# Reading a Binder for ParA, One Change at a Time

How does a small protein hold on to a surface that is part strand, part helix and part loop? The target here is the chromosome partitioning protein ParA from Bacteroidota, an ATPase that helps bacteria segregate their DNA. Its site poses a mixed chemical problem. Strand edges offer backbone hydrogen bonds, nonpolar side chains such as I4, I37, M108 and I112 want greasy partners, and charged residues such as K3, K16, D40, R104 and R109 sit close by. A binder must satisfy all three demands at once.

Every structure and every verdict below is computed; nothing here has been measured in a laboratory.

Target sequence: MGKIIAIANQKGGVGKTTTAINLAAALAILENKVLLIDADPQANATSGVGVVGDQISITTYECLTENADPHDGIVSTQTPNLDLLPSSIDLVGAEIELVNAEDREFKMRQLIEKSSR

Starting binder: EIIILVFDLSAFLGDDPSEDEIERFLKGMLEGYEVDDDAIKKNAKKLAKKPDAPKVVLEARLN

Backbone model:
Amino acid sequence: MGKIIAIANQKGGVGKTTTAINLAAALAILENKVLLIDADPQANATSGVGVVGDQISITTYECLTENADPHDGIVSTQTPNLDLLPSSIDLVGAEIELVNAEDREFKMRQLIEKSSR
Amino acid sequence: EIIILVFDLSAFLGDDPSEDEIERFLKGMLEGYEVDDDAIKKNAKKLAKKPDAPKVVLEARLN
């Protein structure tokens, strides 16, 4: 049974990041396979799970703006059962593209769909 | 598998989206998943209230 939990706010606060990291870790400890997708320009969830810039190639930016395959960007974390699709500061630049995009909800939906395979 | 998606709504809708725009975005991104329509509407109202800078959590299932 596939499940998605979306955690959001407006204007990059840090509260959603702590919730996302803690929930992801708890579910992974309970032996669920968890994919954390960081689609926040500040990349706080990415850094919070210990993924550093040298490990990062394909991010949510490329997936949302260039139709990149998220499986090319998914990395393992130090927590067993917990993988991450990282974010990067480049997502700040995508805001102009995404705010003006007619199909922005479709871009997010495609990211979710491609990630769940 | 469980996907946890964390995002900033303003990156997709800008600084002052209407409640209707937020609702449409949340429904659209979760199309194909089973999600409580009342939860979408409640969370869209929370996100439209900028002064509270609220965090929302929305769960959807693939049946």

In the starting model, the binder's first strand (residues 2 to 8) pairs through its backbone with two stretches of the target, K3 to I7 and K33 to A39. A second strand (56 to 60) pairs with I4 to A8, and helices 1 and 2 cover the region around R104, M108 and I112. Each mutant is compared with the current lead, which at first is this starting design.

## 1. M29D

Q: What does M29D, on the binder's helix 2, do to the interaction with the target?

A: It is predicted to loosen the interaction. M29 packs against the target's M108, and D29 still touches it. Probably a charged side chain is a poorer partner for that nonpolar methionine. The current lead keeps M29.

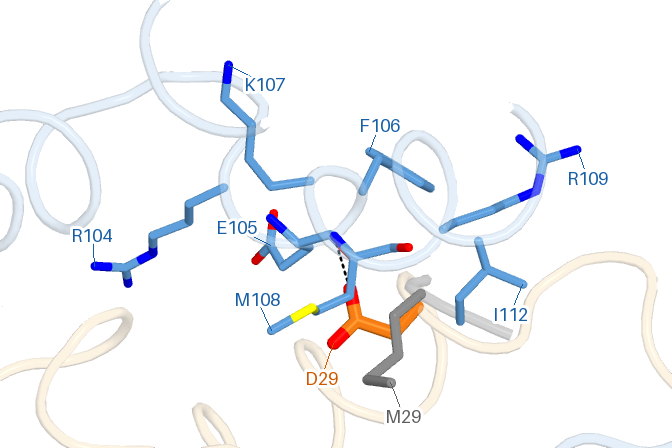
Close-up of M29D near the target's R104, E105, M108 and I112, with the old side chain gray, the new one orange and the target's residues blue. In every panel, a dashed line is a polar contact in that particular model; the discussion ignores those that don't recur across predictions.

## 2. M29W

Q: Is the M29W mutant, changed at the same helix 2 position, worse at binding the target than the current lead?

A: Yes, it is predicted to be worse. This is instructive, because W29 touches more of the target than M29 does: I4, A6, E105, R109 and I112 as well as M108. Meanwhile strand 1 loses some packing, including I4 on the target's A20. Perhaps the large ring system fits only at its neighbors' expense. M29 stays.

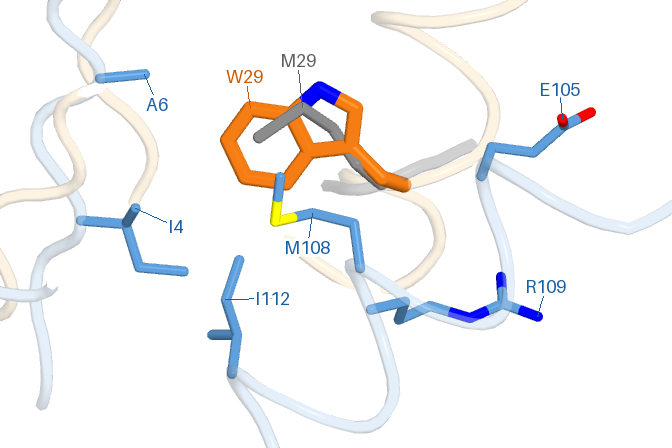
Close-up of M29W with the target's I4, A6, E105, M108, R109 and I112.

## 3. P54Q

Q: Does predicted binding rise after P54Q, in the loop before strand 2?

A: No, it stays about flat. P54 makes only marginal contact with the target's A8 and N9, and so does Q54. A side chain that contributes so little can probably be exchanged at little cost. The current lead is unchanged and keeps P54.

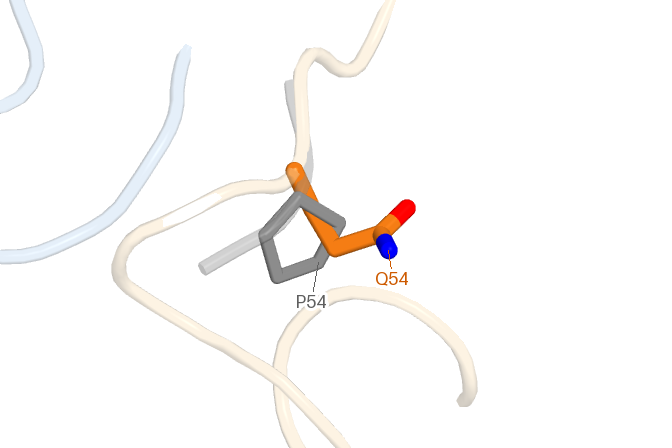
Close-up of P54Q, where no target residue is close enough to be drawn.

## 4. A11G

Q: What does A11G, on helix 1, do to the interaction with the target?

A: Nothing notable; the interaction is predicted to hold. A11 packs against the target's P41 and E95, while G11, with no side chain beyond hydrogen, keeps only slight contact in that area. Nearby, the binder's D8 gains a salt bridge with K16 and S10 gains hydrogen bonds with Q10, which may offset the loss. A11 remains in the lead.

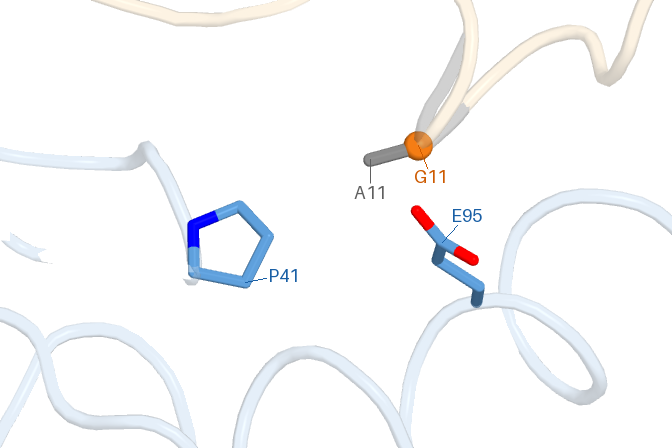
Close-up of A11G with the target's P41 and E95.

## 5. E1M + F12Y + L13Q

Q: Is the mutant with E1M at the binder's start, plus F12Y and L13Q on helix 1, worse at binding the target than the current lead?

A: Yes, it is predicted to be worse. M1 adds packing on the target's L35, and the side chain of Y12 gains a hydrogen bond to the backbone of A39. Q13, however, makes little of the R104 contact that L13 had, and strand 1 loses packing on I4 and A20. Three changes arrive together, so none can be singled out. All three are dropped.

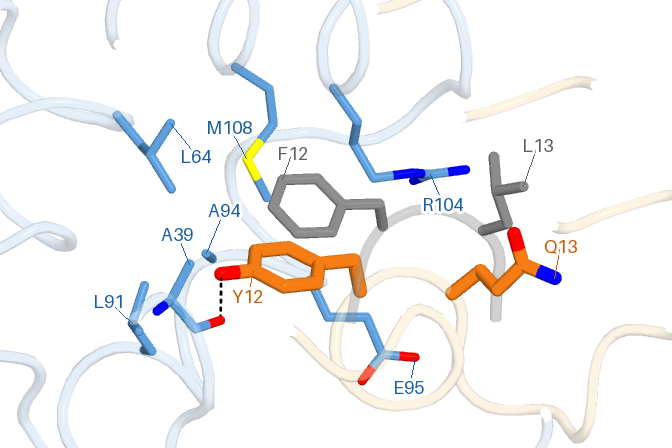
Close-up of F12Y and L13Q with the target's A39, L64, A94, R104 and M108.

## 6. E1L

Q: Does predicted binding rise after E1L, at the binder's first residue?

A: Yes, it rises. E1 offers the target only a backbone pairing with K3. L1 keeps that pairing and adds side-chain packing on K33 and S116. The likely benefit is nonpolar contact where the glutamate side chain made none. L1 is carried forward into a new current lead.

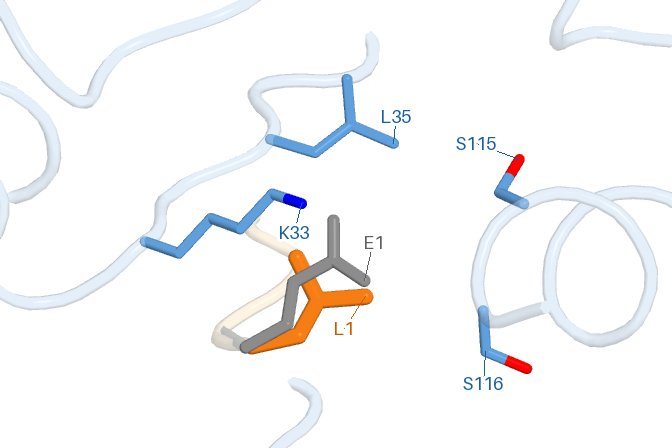
Close-up of E1L with the target's K33, L35, S115 and S116.

## 7. F25H + E59I

Q: What do F25H, on helix 2, and E59I, on strand 2, do to the interaction with the target?

A: Together they are predicted to loosen it. H25 still packs on the target's R104 and E105 but loses M108. I59 gives up the salt bridge that E59 makes with K3. Losing an opposite-charge pair is a plausible cost, though the two changes cannot be separated. The lead keeps F25 and E59.

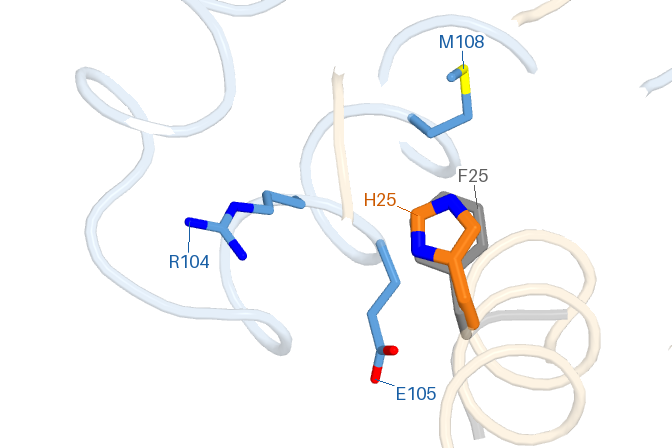
Close-up of F25H with the target's R104, E105 and M108.

## 8. V6A + L62M

Q: Is the mutant with V6A, on strand 1, and L62M, near the binder's end, worse at binding the target than the current lead?

A: No, it is predicted to be better. Yet the side chains touch less: A6 keeps K16 but loses V6's packing on A20, and M62 keeps G2, I4 and S116 but loses K3. Position 6 retains its backbone pairing with I37 and A39, and F7 gains a backbone bond with N9. The contacts do not clearly explain the gain, nor which change earns it. Both A6 and M62 are carried forward.

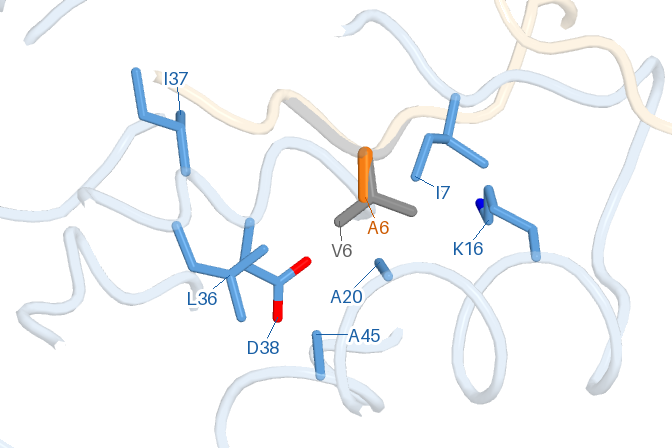
Close-up of V6A with the target's K16, A20, I37 and D38.

## 9. M29W + K55L

Q: Does predicted binding rise after M29W, on helix 2, joined by K55L, in the loop before strand 2?

A: No, it falls. L55 trades K55's hydrogen bond to the target's T19 for broader packing that includes I7 and K16. W29 again spreads over I4, A6, E105, M108 and I112, and I4 of the binder again loses A20. Tryptophan's bulk is a reasonable suspect, since M29W alone also scored as a loss, but K55L is not tested by itself. Neither change is kept.

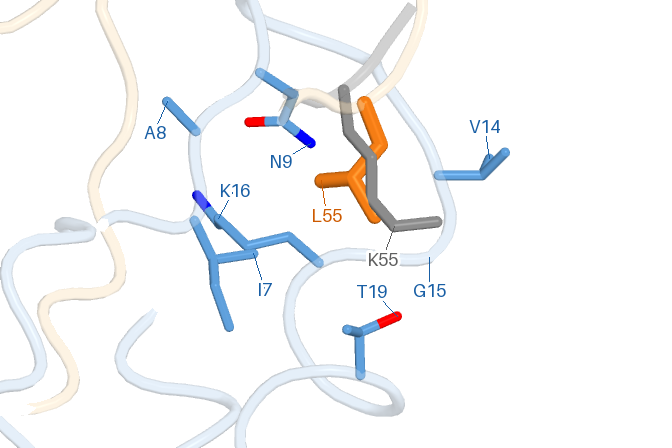
Close-up of K55L with the target's I7, N9, G15, K16 and T19.

## 10. F25A + E31D

Q: What do F25A, on helix 2, and E31D, in the loop after it, do to the interaction with the target?

A: They are predicted to loosen it greatly. A25 retains E105 but loses F25's packing on R104 and M108. D31 still touches R109 without the salt bridge that E31 makes. The small alanine probably leaves too little nonpolar surface here, although the shortened acid may share the blame. F25 and E31 stay in the lead.

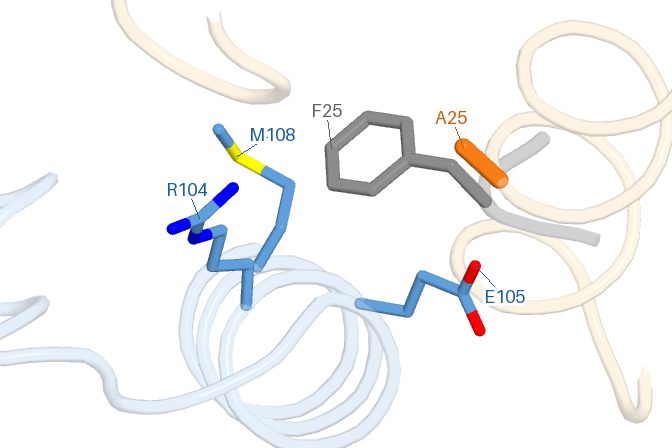
Close-up of F25A with the target's R104, E105 and M108.

## 11. S10G + F25S + V57H

Q: Is the mutant with S10G on helix 1, F25S on helix 2 and V57H on strand 2 worse at binding the target than the current lead?

A: Yes, it is predicted to be far worse. G10 loses the side-chain hydrogen bond to the backbone of Q10 and the packing on K11. S25 keeps E105 but not R104 or M108. H57 holds I7 and adds T19. Serine, small and polar, probably replaces phenylalanine poorly, but the three changes are not separated. None is adopted.

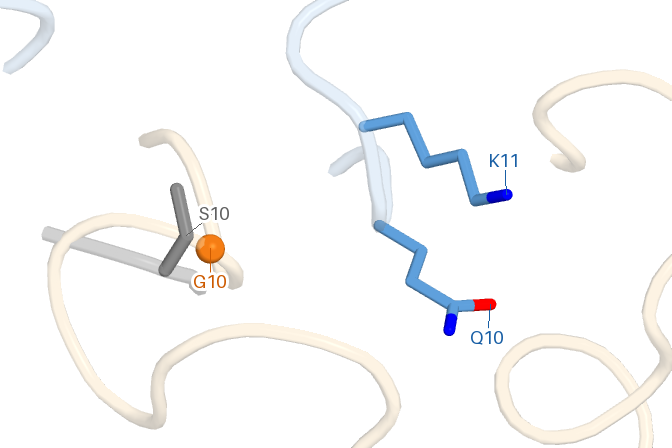
Close-up of S10G with the target's Q10 and K11.

## 12. L5F + A6N

Q: Does predicted binding rise after L5F and A6N, neighbors on strand 1?

A: No, it falls a long way. On paper the new side chains look busy: F5 adds A39 and L111 while losing I112, and N6 gains a hydrogen bond to D38 and packing on A20. Both positions keep their backbone pairings, though F7 loses its bond with N9. These contacts do not account for so large a drop. L5 and A6 stay.

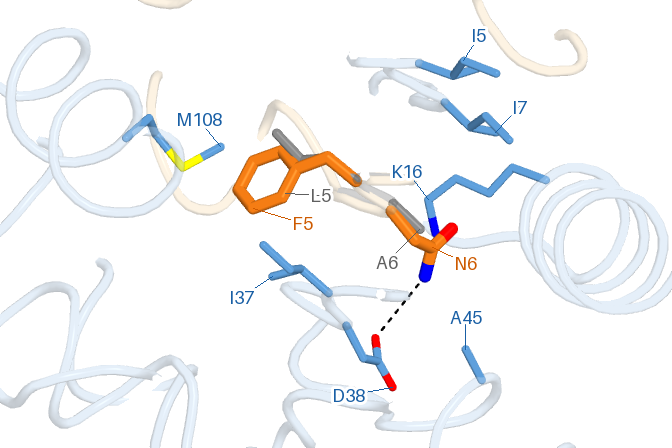
Close-up of L5F and A6N with the target's I5, I7, I37, D38 and M108.

## 13. D8P + Y33F + K55F

Q: What do D8P at the end of strand 1, Y33F in the loop after helix 2 and K55F before strand 2 do to the interaction with the target?

A: Together they are predicted to tighten it. P8 gives up D8's salt bridge with K16 and hydrogen bond to the backbone of G12, but it also removes a negative charge from beside D40, and it packs on K11, D40 and P41. F33 keeps Y33's contacts with I4 and I112. F55 loses a hydrogen bond to T19 and packs on I7, N9, G15, K16 and T19. Easing the repulsion near D40 may help, though the credit cannot be divided. All three changes are carried forward.

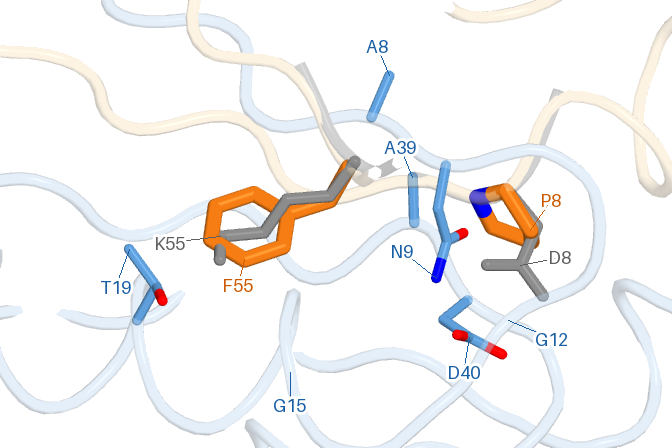
Close-up of D8P and K55F with the target's N9, G12, G15, T19 and D40.

## 14. I4L + F12Y

Q: Is the mutant with I4L, on strand 1, and F12Y, on helix 1, worse at binding the target than the current lead?

A: No, it is predicted to be about equivalent. L4 keeps the backbone pairing with L35 and I37 and most of I4's nonpolar contacts, losing A20 and V34. Y12 keeps L64 and M108 and adds a side-chain hydrogen bond to the backbone of A39. Leucine and isoleucine are alike in size and polarity, which probably limits the effect. The lead keeps I4 and F12.

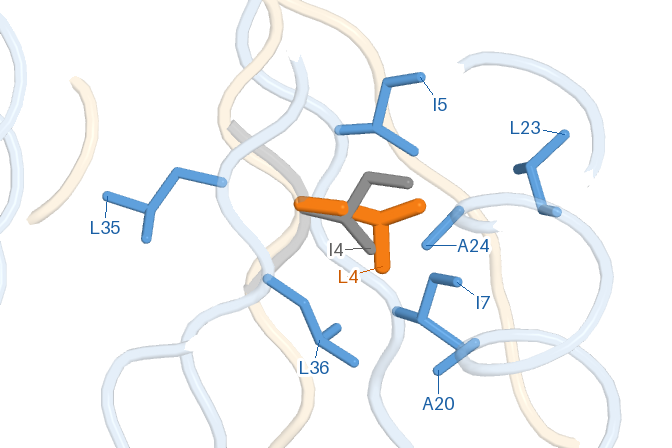
Close-up of I4L with the target's I5, I7, A20, L23, A24 and L36.

## 15. A60R

Q: Does predicted binding rise after A60R, on strand 2?

A: No, it falls sharply. A60 forms a backbone pairing with the target's I4, and R60 loses it, making only slight contact with G2, K3 and I4. A long, positively charged side chain is probably a poor fit near K3. With a single change, the predicted loss belongs to this position. A60 stays.

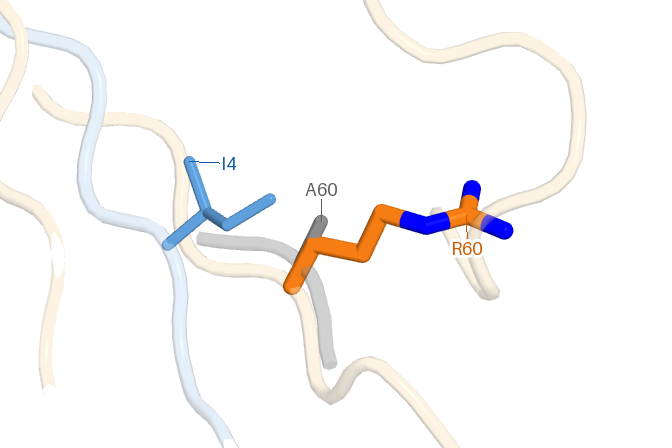
Close-up of A60R with the target's I4.

## 16. L5K + A6I

Q: What do L5K and A6I, side by side on strand 1, do to the interaction with the target?

A: They are predicted to loosen it greatly. K5 still touches I37, M108 and I112, and its side chain adds a hydrogen bond to the backbone of M108. I6 gains packing on K16, T17 and A20. Elsewhere, F7 loses its bond with N9 and A11 its bond with E95. Placing a charge among nonpolar residues is a likely cost, but A6I may contribute. The lead keeps L5 and A6.

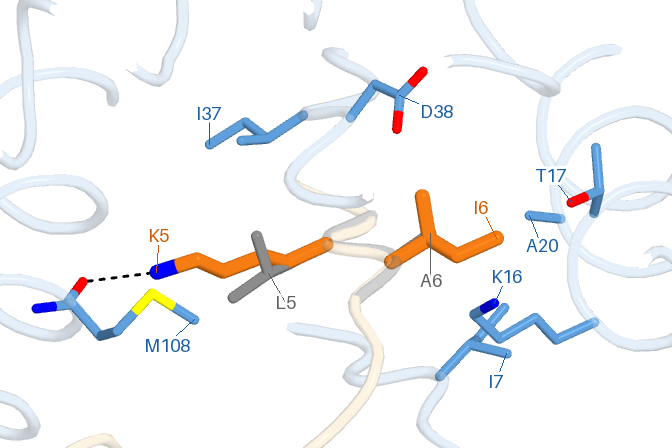
Close-up of L5K and A6I with the target's K16, T17, A20, I37 and M108.

## 17. L5F + V56N + M62L

Q: Is the mutant with L5F on strand 1, V56N on strand 2 and M62L near the binder's end worse at binding the target than the current lead?

A: Yes, it is predicted to be far worse. F5 keeps all of L5's contacts and adds A39 and L111, and L62 adds K3. N56 keeps its backbone pairing with A8 but loses V56's packing on it. Polar asparagine probably suits that nonpolar neighbor less well, but this is one change of three. None is kept.

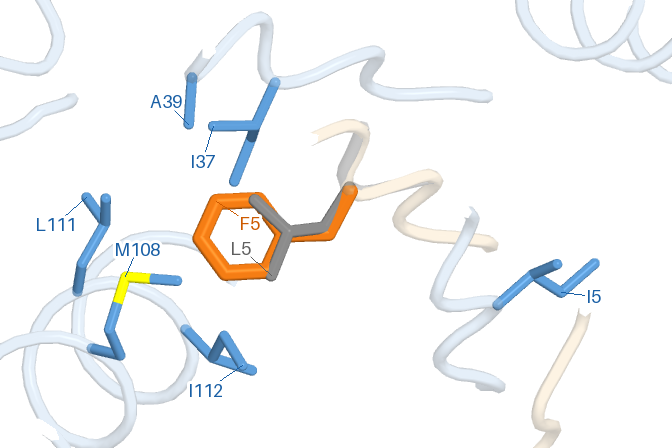
Close-up of L5F with the target's I37, A39, M108, L111 and I112.

## 18. A6V + A11P

Q: Does predicted binding rise after A6V, on strand 1, and A11P, on helix 1?

A: No, it falls. V6 regains packing on K16 and A20 and keeps its backbone pairings. P11 still packs on P41 but loses A11's backbone bond with E95. Proline's limited capacity for backbone hydrogen bonding offers a likely reason, though A6V may matter too. The current lead stands with A6 and A11.

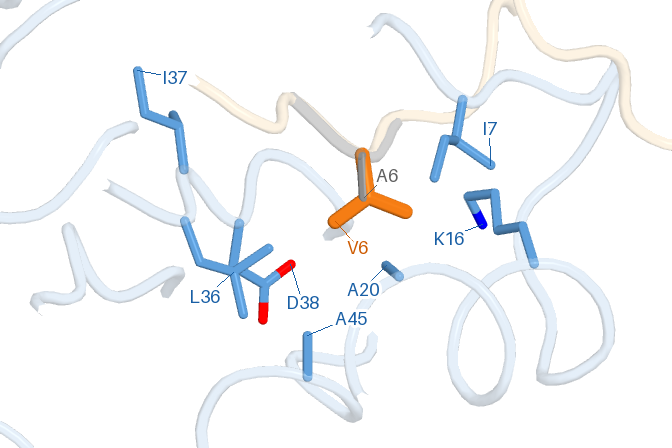
Close-up of A6V with the target's K16, A20, I37 and D38.

## What this target wants from a binder

The best design overall is the mutant from trial 13, carrying E1L, V6A, D8P, Y33F, K55F and L62M. It is predicted to bind far better than the starting design.

Final binder: LIIILAFPLSAFLGDDPSEDEIERFLKGMLEGFEVDDDAIKKNAKKLAKKPDAPFVVLEARMN

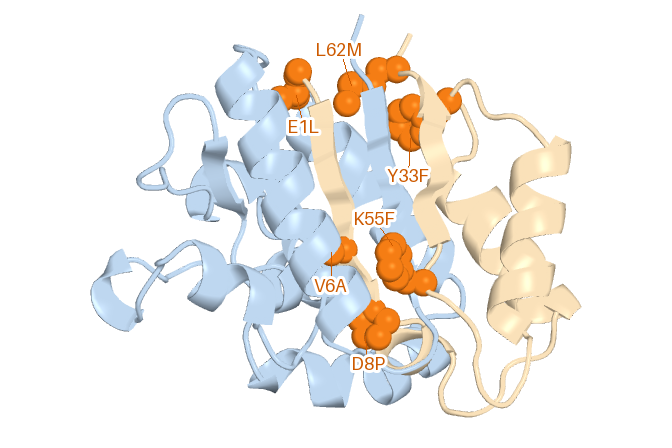
The whole final complex, with the target pale blue, the binder pale orange and the side chains that differ from the start shown as orange spheres.

The predictions favor a binder whose two strands keep their backbone pairings with the target. Strand 1 carries much of the interface. Position 1 favors a nonpolar leucine, the clearest gain because it was tested alone. Position 4 wants an aliphatic side chain. Position 5 seems to want leucine, since phenylalanine and lysine appear only in mutants that lose heavily, though always in company. Position 6 appears to prefer small alanine: asparagine, isoleucine and valine all sit in losing combinations.

On helix 2, phenylalanine at 25 looks valuable against R104, E105 and M108; histidine, alanine and serine all accompany losses, but never alone. Methionine suits position 29 better than either aspartate or tryptophan, so neither charge nor sheer bulk is advisable there. Position 60 should stay small, with arginine a clear thing to avoid.

Other lessons are softer. Proline at 8 and phenylalanine at 33 and 55 arrive together in a better mutant, so their shares are unknown. Keeping glutamate at 31 and 59, opposite R109 and K3, is sensible but not proven by isolated changes. Positions 11 and 54 tolerate glycine and glutamine respectively, at least in the starting design. Above all, more contacts do not guarantee a better prediction: M29W gains many and still loses.